# Editing a nanobody against the mannitol-specific enzyme IIA

The target is the mannitol-specific phosphotransferase enzyme IIA component from Bacillota.

Target sequence: MPFIQTEMIRLNQTFNTTAEAINAAGEVLHAAGCVSPAYIEAMHERQALSSVYIGNQVAIPHGTEEAKSAVQKTGISIIQVPEGVDFGGKTAKLVIGIAGVNDEHLELLSQIAVICSDEDNVERLVRAETKEEILSLFMEEVA

Starting nanobody, numbered sequentially along its chain: DVQLQASGGGSVQAGGSLRLSCVASQNINRFFDIGWYRQVPGSQRERVALIVFTDIGYAGSVEGRFTISRDNAKNSIYLQMNNLKPEDSAVYYCRAAHKNSYWGQGTQVTVSS

Predicted complex (target, then binder):
Amino acid sequence: MPFIQTEMIRLNQTFNTTAEAINAAGEVLHAAGCVSPAYIEAMHERQALSSVYIGNQVAIPHGTEEAKSAVQKTGISIIQVPEGVDFGGKTAKLVIGIAGVNDEHLELLSQIAVICSDEDNVERLVRAETKEEILSLFMEEVA
Amino acid sequence: DVQLQASGGGSVQAGGSLRLSCVASQNINRFFDIGWYRQVPGSQRERVALIVFTDIGYAGSVEGRFTISRDNAKNSIYLQMNNLKPEDSAVYYCRAAHKNSYWGQGTQVTVSS
Repeated sequence: MPFIQTEMIRLNQTFNTTAEAINAAGEVLHAAGCVSPAYIEAMHERQALSSVYIGNQVAIPHGTEEAKSAVQKTGISIIQVPEGVDFGGKTAKLVIGIAGVNDEHLELLSQIAVICSDEDNVERLVRAETKEEILSLFMEEVA
Repeated sequence: DVQLQASGGGSVQAGGSLRLSCVASQNINRFFDIGWYRQVPGSQRERVALIVFTDIGYAGSVEGRFTISRDNAKNSIYLQMNNLKPEDSAVYYCRAAHKNSYWGQGTQVTVSS
């Protein structure tokens, strides 16, 4: 995953609402120059259409297809939420934001979903104590 | 173990249409990533169209001309190809993925000018 750097990772975050978690994932992408603020609004719109929760305590916030112009470069944000946060009646302990140029967002969504389909991978990510442990897992699974 | 059988290819003049089908040996409801890819000899296999969960995406060169769909009741994935161009000539492969990915064996599309 060439789009994951330690600067895109937030450990031990706590959120009261789905919206707070989506905002946090989007703000990491925005701070890194990946997206404009309009993309964060599109991430909320996408959650409202059908939840971005994908199973195994993982949610993958991303914008609607119409929000392509709000993406400046491809990026991934990773928010560790050990106590969990609600996503439409399901509990997520990982909130992973994605933005992609040139249709890369769907390939990223699929690649992350494959990694997170393994419950052991999710457990390792949720229990990770350093950003380097999280980064290492994604590099290990991709390679 | 899932097997995918692609069909519907053939020869057509530029401007024509074809509909590709891909039938799975098992229920495809569990696959969150389905798509069509194509390959010209000497090139890497390239993405044409994807459905990932509920999101749909197309390569820029086919957007507006091709439509991907799935019919879970028939265990089938489709690619409707309209306004075909000679540069669309390739072997087309369907793919379905969950933890593992499975590929169809390909169907040849040839578009003459």

All structures and binding effects described here are computed predictions, not laboratory measurements.

## Mutant 1: F32T and A59L

Q: The binder's Phe32, in CDR1, rests against target Ala113 and Val114, while its Ala59 makes no lasting contact. Does this mutant bind better or worse than the start?

A: Far worse, by prediction, with no reliable placement on the target. Threonine may be too small to replace the ring's packing, though A59L could contribute.

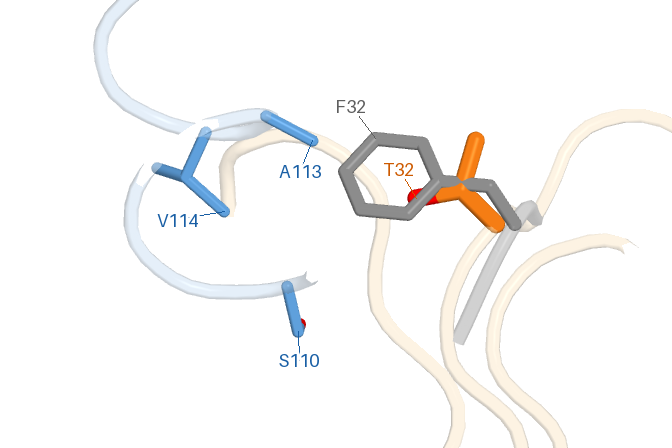
F32T on the earlier design's pose, with the old side chain gray, the new one orange, and target Ser110, Ala113 and Val114 blue. Dashes in these pictures mark polar contacts in a single prediction; the discussion ignores those that don't recur across predictions.

## Mutant 2: F32Y, D33Y, I56P and G57R

Q: Beside Phe32, the binder's Asp33 hydrogen-bonds to target Ser110. Its Ile56 and Gly57 graze target Leu106, with Ile56 also near target Glu65. Would these edits hurt its grip?

A: Yes, predicted binding weakens greatly, and no clear pose emerges. The tyrosines could crowd the target helix, or proline could distort CDR2.

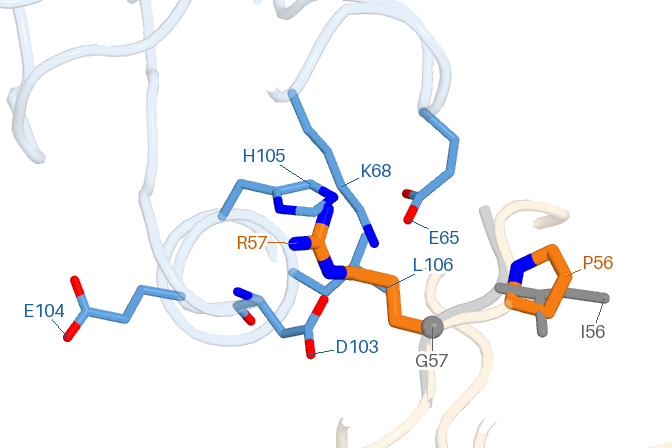
G57R and I56P on the earlier pose, near target Glu65, Asp103 and Leu106.

## Mutant 3: S101D

Q: The binder's Ser101, in CDR3, has no regular partner on the target. Is S101D better, worse or a tie?

A: A predicted tie, so the start remains the best design so far. Aspartate finds no partner either, which probably explains why the added charge matters little.

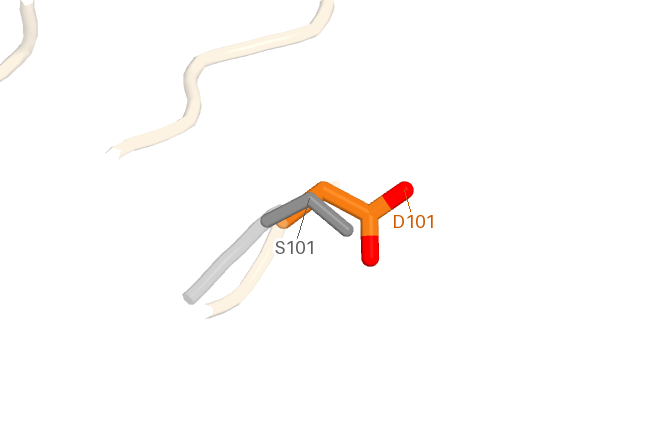
S101D, with no target residue near enough to draw.

## Mutant 4: F32Y

Q: This edit adds a hydroxyl to the binder ring lying against target Ala113 and Val114. How does it alter recognition?

A: Predicted recognition worsens sharply. Binder Tyr32 only brushes target Ala113, and binder Thr54 loses its hydrogen bond to target Ser50. The longer, polar-tipped ring apparently fits this nonpolar spot poorly.

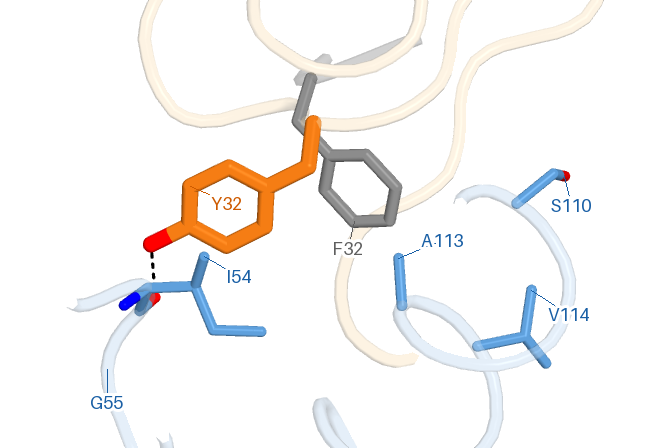
F32Y among target Ile54, Ser110, Ala113 and Val114.

## Mutant 5: F32D, L50S, V52Y and I56V

Q: Besides Phe32, these edits replace binder Val52, nestled against target Leu106, Leu109 and Ser110, and binder Leu50 and Ile56, which skim that same Leu106. Is this mutant worth ordering?

A: Not on the prediction: binding drops steeply, with no dependable pose. Charge at position 32 and bulk at 52 could each disrupt hydrophobic packing.

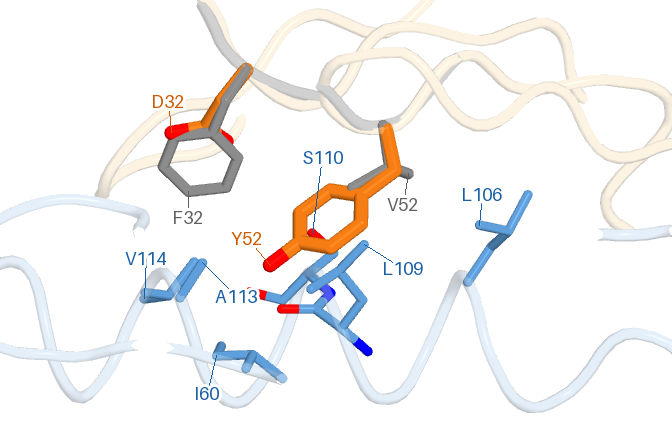
V52Y and F32D on the earlier pose, facing target Leu106, Leu109, Ala113 and Val114.

## Mutant 6: D33T, V52F, F53Y and H98I

Q: Binder Asp33 and Val52 meet target Ser110. Binder Phe53 lies against target Ile54, Leu109 and Ala113, and binder His98 grazes target Val114. Would replacing them loosen the hold?

A: Yes, modelled binding is far weaker and the placement uncertain. Larger side chains at 52 and 53 may overfill the interface, but no edit is tested alone here.

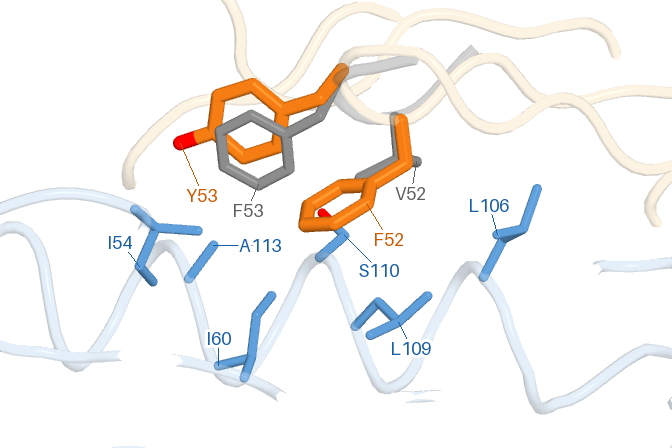
V52F and F53Y beside target Ile54, Leu106, Leu109 and Ala113.

## Mutant 7: F32V, G57D, Y58A and H98Q

Q: Along with Phe32, this changes binder Gly57, Tyr58 and His98, which lightly touch target Leu106, Asp103 and Val114 respectively. Better, worse or tie?

A: Far worse in the prediction, without a convincing pose. Valine is hydrophobic but may lack phenylalanine's reach, although the other edits could share the blame.

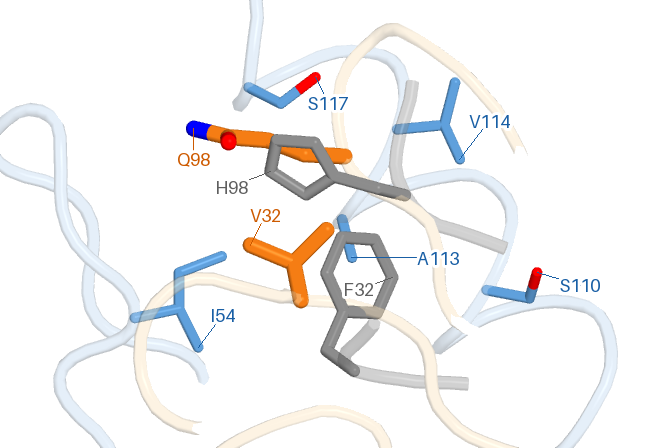
F32V and H98Q near target Ala113, Val114 and Ser117.

## Mutant 8: L50I and D55W

Q: Binder Leu50 skims target Leu106. Binder Asp55 forms a salt bridge with target Arg46, hydrogen-bonds to target His62 and also touches Leu106. How does recognition change?

A: Predicted recognition improves, and both edits carry forward. Binder Ile50 has no steady contact, but Trp55 lies against target Ile60, His62, Ile98, Val101 and Leu109. The binder shifts, bringing its Phe32 to target Ile54 and Gly55, while its Thr54 loses hydrogen bonds to target Arg46 and Ser50. Burying the large indole plausibly outweighs the lost polar contacts.

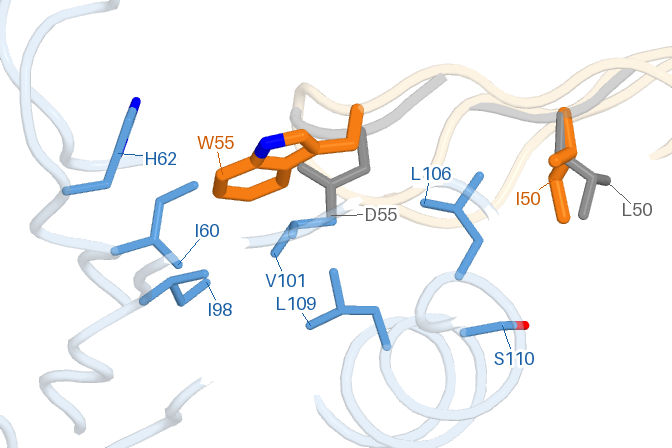
D55W and L50I, with the earlier binder overlaid on the new pose, near target Ile60, His62, Ile98, Val101 and Leu109.

## Mutant 9: H98N

Q: Binder His98 now sits against target Ser117 and Asp118. Does H98N bind better or worse than the best design so far?

A: Better; predicted binding improves, and the edit is kept. Asparagine still touches target Ser117 but leaves Asp118. A smaller polar group may fit this edge more easily, though the contacts alone don't explain the gain.

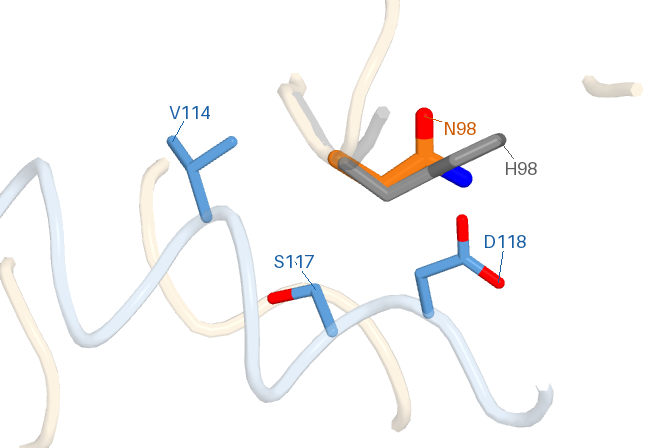
H98N beside target Val114, Ser117 and Asp118.

## Mutant 10: F32H and S101D

Q: Binder Phe32 now spans target Ile54, Gly55, Asn56, Ala113, Cys116 and Ser117, while binder Ser101 remains unengaged. Would these edits hurt the grip?

A: Yes, computed binding weakens greatly. The pose shifts, and of those partners binder His32 keeps only Ser117. Since S101D was neutral earlier, histidine is the likelier cause, perhaps too polar for the site the ring occupies in this pose.

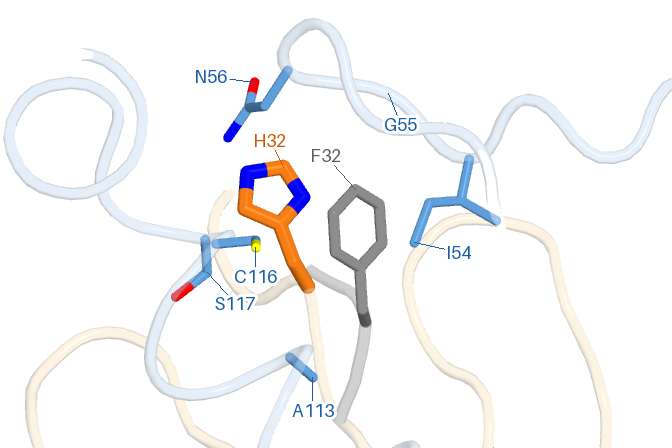
F32H among target Ile54, Asn56, Ala113, Cys116 and Ser117.

## Mutant 11: R30V, V52T, T54V and A97T

Q: Binder Arg30 hydrogen-bonds to target Asn56 and pairs with target Glu119. Binder Val52 contacts target Leu109 and Ser110, while binder Thr54 and Ala97 make only glancing contacts. Better, worse or tie?

A: Worse, as modelled. In a shifted pose, binder Val30 reaches target Ile54 and binder Val54 finds the patch around target Ile60, but binder Thr52 loosens and Thr97 has no partner. The new packing may not repay the lost salt bridge and weaker helix contact.

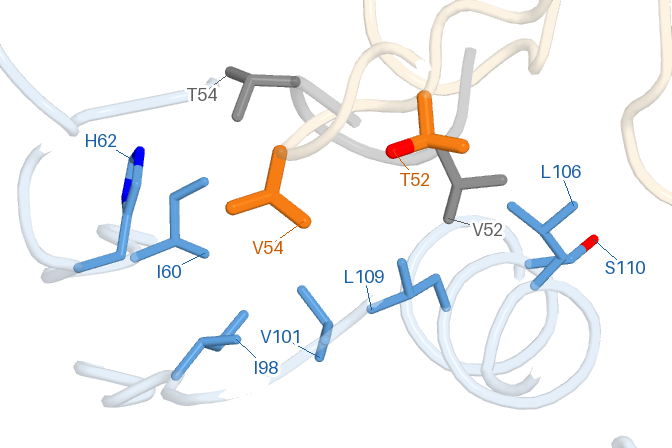
T54V and V52T near target Ile60, His62, Ile98 and Leu109.

## Mutant 12: V52I and W55I

Q: Binder Val52 meets target Leu109 and Ser110, and binder Trp55 covers target His62, Ile98, Val101 and Leu109. What happens to recognition?

A: It is predicted to worsen greatly. Binder Ile52 adds target Ala113, but binder Ile55 misses target Ile98 and Val101, and the pose moves. Isoleucine probably cannot supply either tryptophan's broad surface or aspartate's salt bridge.

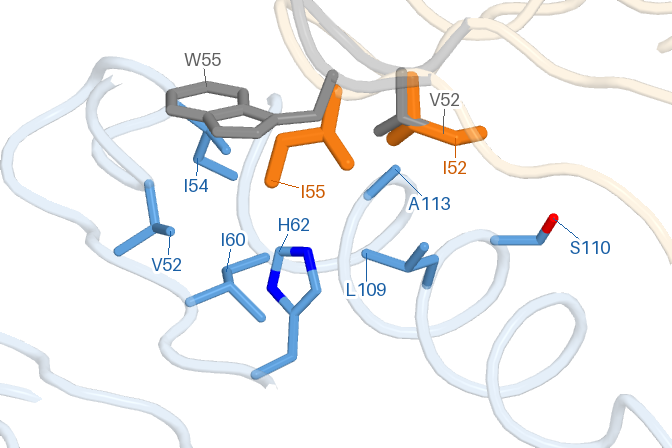
W55I and V52I, with the earlier binder overlaid on the new pose, near target Ile54, His62, Leu109 and Ala113.

## Mutant 13: I50Y and N98F

Q: In the best design so far, binder Ile50 leans on target Leu106 and binder Asn98 on target Ser117. Is this mutant a better one to order?

A: No; expected binding falls sharply, and no trustworthy pose appears. Either aromatic ring may be too bulky for its site.

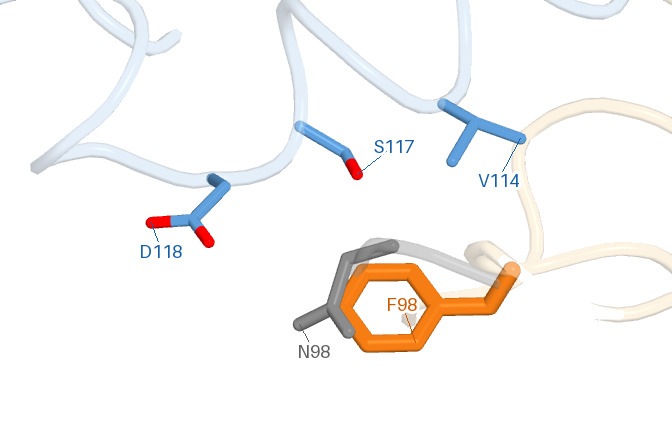
N98F beside target Val114, Ser117 and Asp118.

## Mutant 14: I50T, V52L, F53M and N98S

Q: Binder Phe53 is surrounded by target Ile54, Ile60, Leu109, Ile112, Ala113 and Cys116. Binder Ile50, Val52 and Asn98 line the target helix from Leu106 to Ser117. Would these edits weaken the hold?

A: Yes, severely, according to the prediction. Binder Thr50 and Ser98 disengage, although Leu52 adds target Ala113. As the pose shifts, binder Met53 takes over target Gly55 and Asn56 from binder Phe32. Losing an aromatic anchor is one plausible cause.

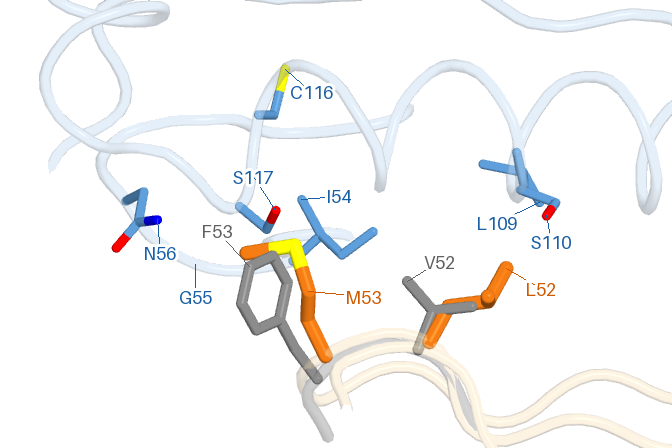
F53M and V52L, with the earlier binder overlaid on the new pose, near target Ile54, Asn56, Leu109 and Cys116.

## Mutant 15: F32H, T54D, W55D and A97K

Q: Binder Phe32 lies between the target's Ile54 loop and Ala113 helix, and binder Trp55 covers the patch by target His62. Binder Thr54 and Ala97 touch the target only lightly. Better, worse or tie?

A: Better by prediction, and all these edits carry forward. The binder shifts, and its His32 hydrogen-bonds to both the side chain and backbone of target Ser110. Binder Asp54 bonds to target Ser50, binder Asp55 regains its polar links to target Arg46 and His62, and binder Lys97 grazes target Ser110 and Val114.

Histidine fared badly alongside Trp55, so these polar residues probably succeed together, in a pose that gives them partners.

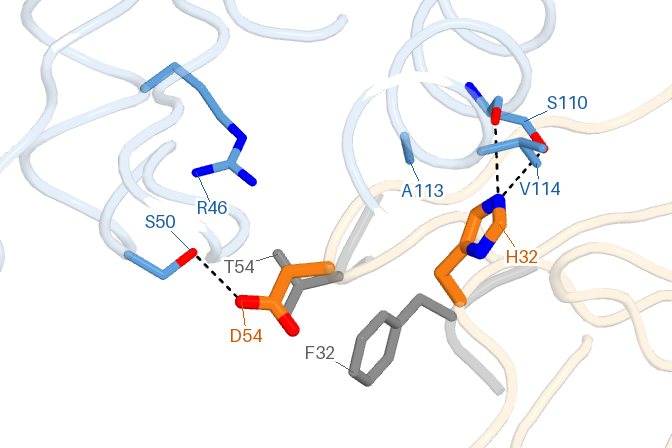
F32H and T54D, with the earlier binder overlaid on the new pose, near target Arg46, Ser50, Ser110 and Ala113.

## Mutant 16: H32F and D54G

Q: Binder His32 and Asp54 hydrogen-bond to target Ser110 and Ser50 respectively. How do these edits alter recognition?

A: Modelled recognition worsens. Binder Phe32 settles against target Ser110, Ala113 and Val114, while binder Gly54 makes no lasting contact. New hydrogen bonds elsewhere apparently fail to make up for those removed.

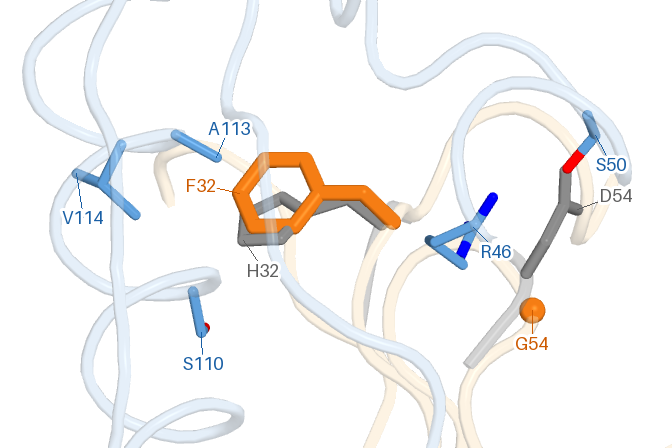
H32F and D54G near target Arg46, Ser50, Ser110 and Val114.

## Mutant 17: D33S and D55N

Q: Binder Asp33 bonds to target Ser110, and binder Asp55 to target Arg46 and His62. Do neutral replacements bind better or worse?

A: Far worse, in the computed result. Binder Ser33 hardly reaches target Ser110, and binder Asn55 only skims target His105, Leu106 and Leu109. The binder's His32 and Asp54 lose hydrogen bonds too. Asparagine cannot form the salt bridge, which likely contributes alongside D33S.

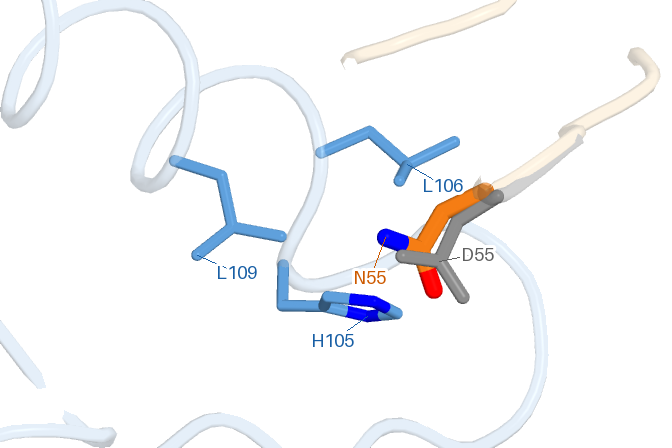
D55N, with the earlier binder overlaid on the new pose, near target His105, Leu106 and Leu109.

## Mutant 18: D33T

Q: Binder Asp33 both touches and hydrogen-bonds to target Ser110. Would threonine hurt the grip?

A: Yes, predicted binding weakens greatly. Binder Thr33 keeps both contacts, but neighbouring His32 loses its hydrogen bonds to target Ser110, and new polar contacts elsewhere don't compensate. Aspartate may help hold the histidine in position.

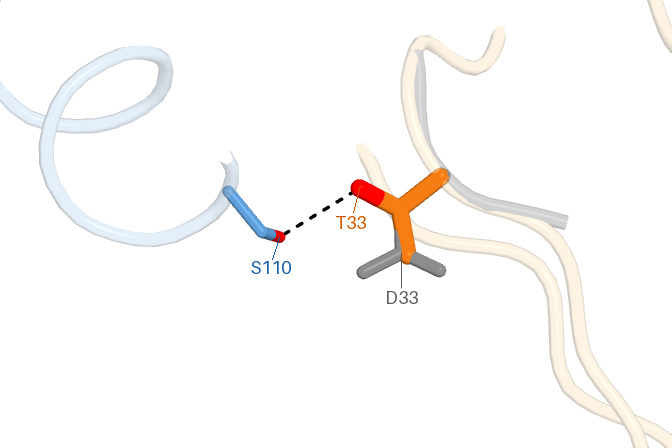
D33T beside target Ser110.

## What this target wants from a binder

Mutant 15 is the best design overall, predicted to bind far better than the start, with a confidently modelled interface. It carries F32H, L50I, T54D, A97K and H98N.

Final sequence: DVQLQASGGGSVQAGGSLRLSCVASQNINRFHDIGWYRQVPGSQRERVAIIVFDDIGYAGSVEGRFTISRDNAKNSIYLQMNNLKPEDSAVYYCRAKNKNSYWGQGTQVTVSS

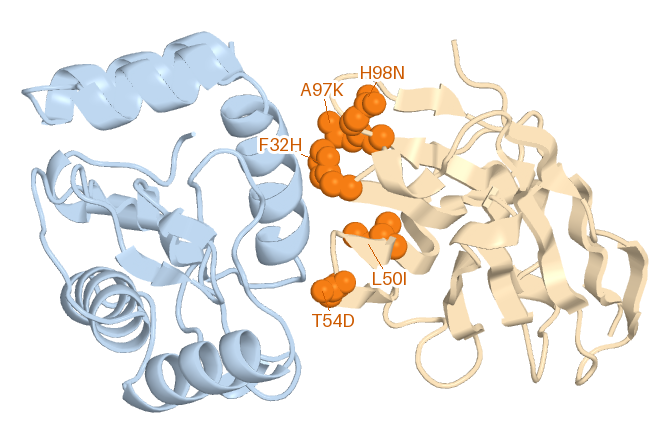
The final complex, with the target pale blue, the binder pale orange and side chains that differ from the start as orange spheres.

The predictions favor a hydrophobic centre on CDR2. Compact binder Ile50 and Val52 meet target Leu106, Leu109 and Ser110, while the binder's aromatic Phe53 covers target Ile54, Leu109 and Ala113.

Around that centre, they favor matched polar groups: binder His32 and Asp33 at target Ser110, binder Asp54 at target Ser50, and binder Asp55 at target Arg46 and His62. The binder's framework Arg47 adds a salt bridge to target Glu107, and asparagine is preferred to histidine at binder position 98. Positions 32 and 55 appear linked, with Trp55 suiting Phe32, and the Asp54 and Asp55 pair suiting His32.

The predictions most clearly disfavor tyrosine at binder position 32 and threonine at 33, each tested alone. Aromatic rings at 50, 52 or 98, replacements for Phe53, and isoleucine or asparagine at 55 also look best avoided, though each was tried only alongside other edits.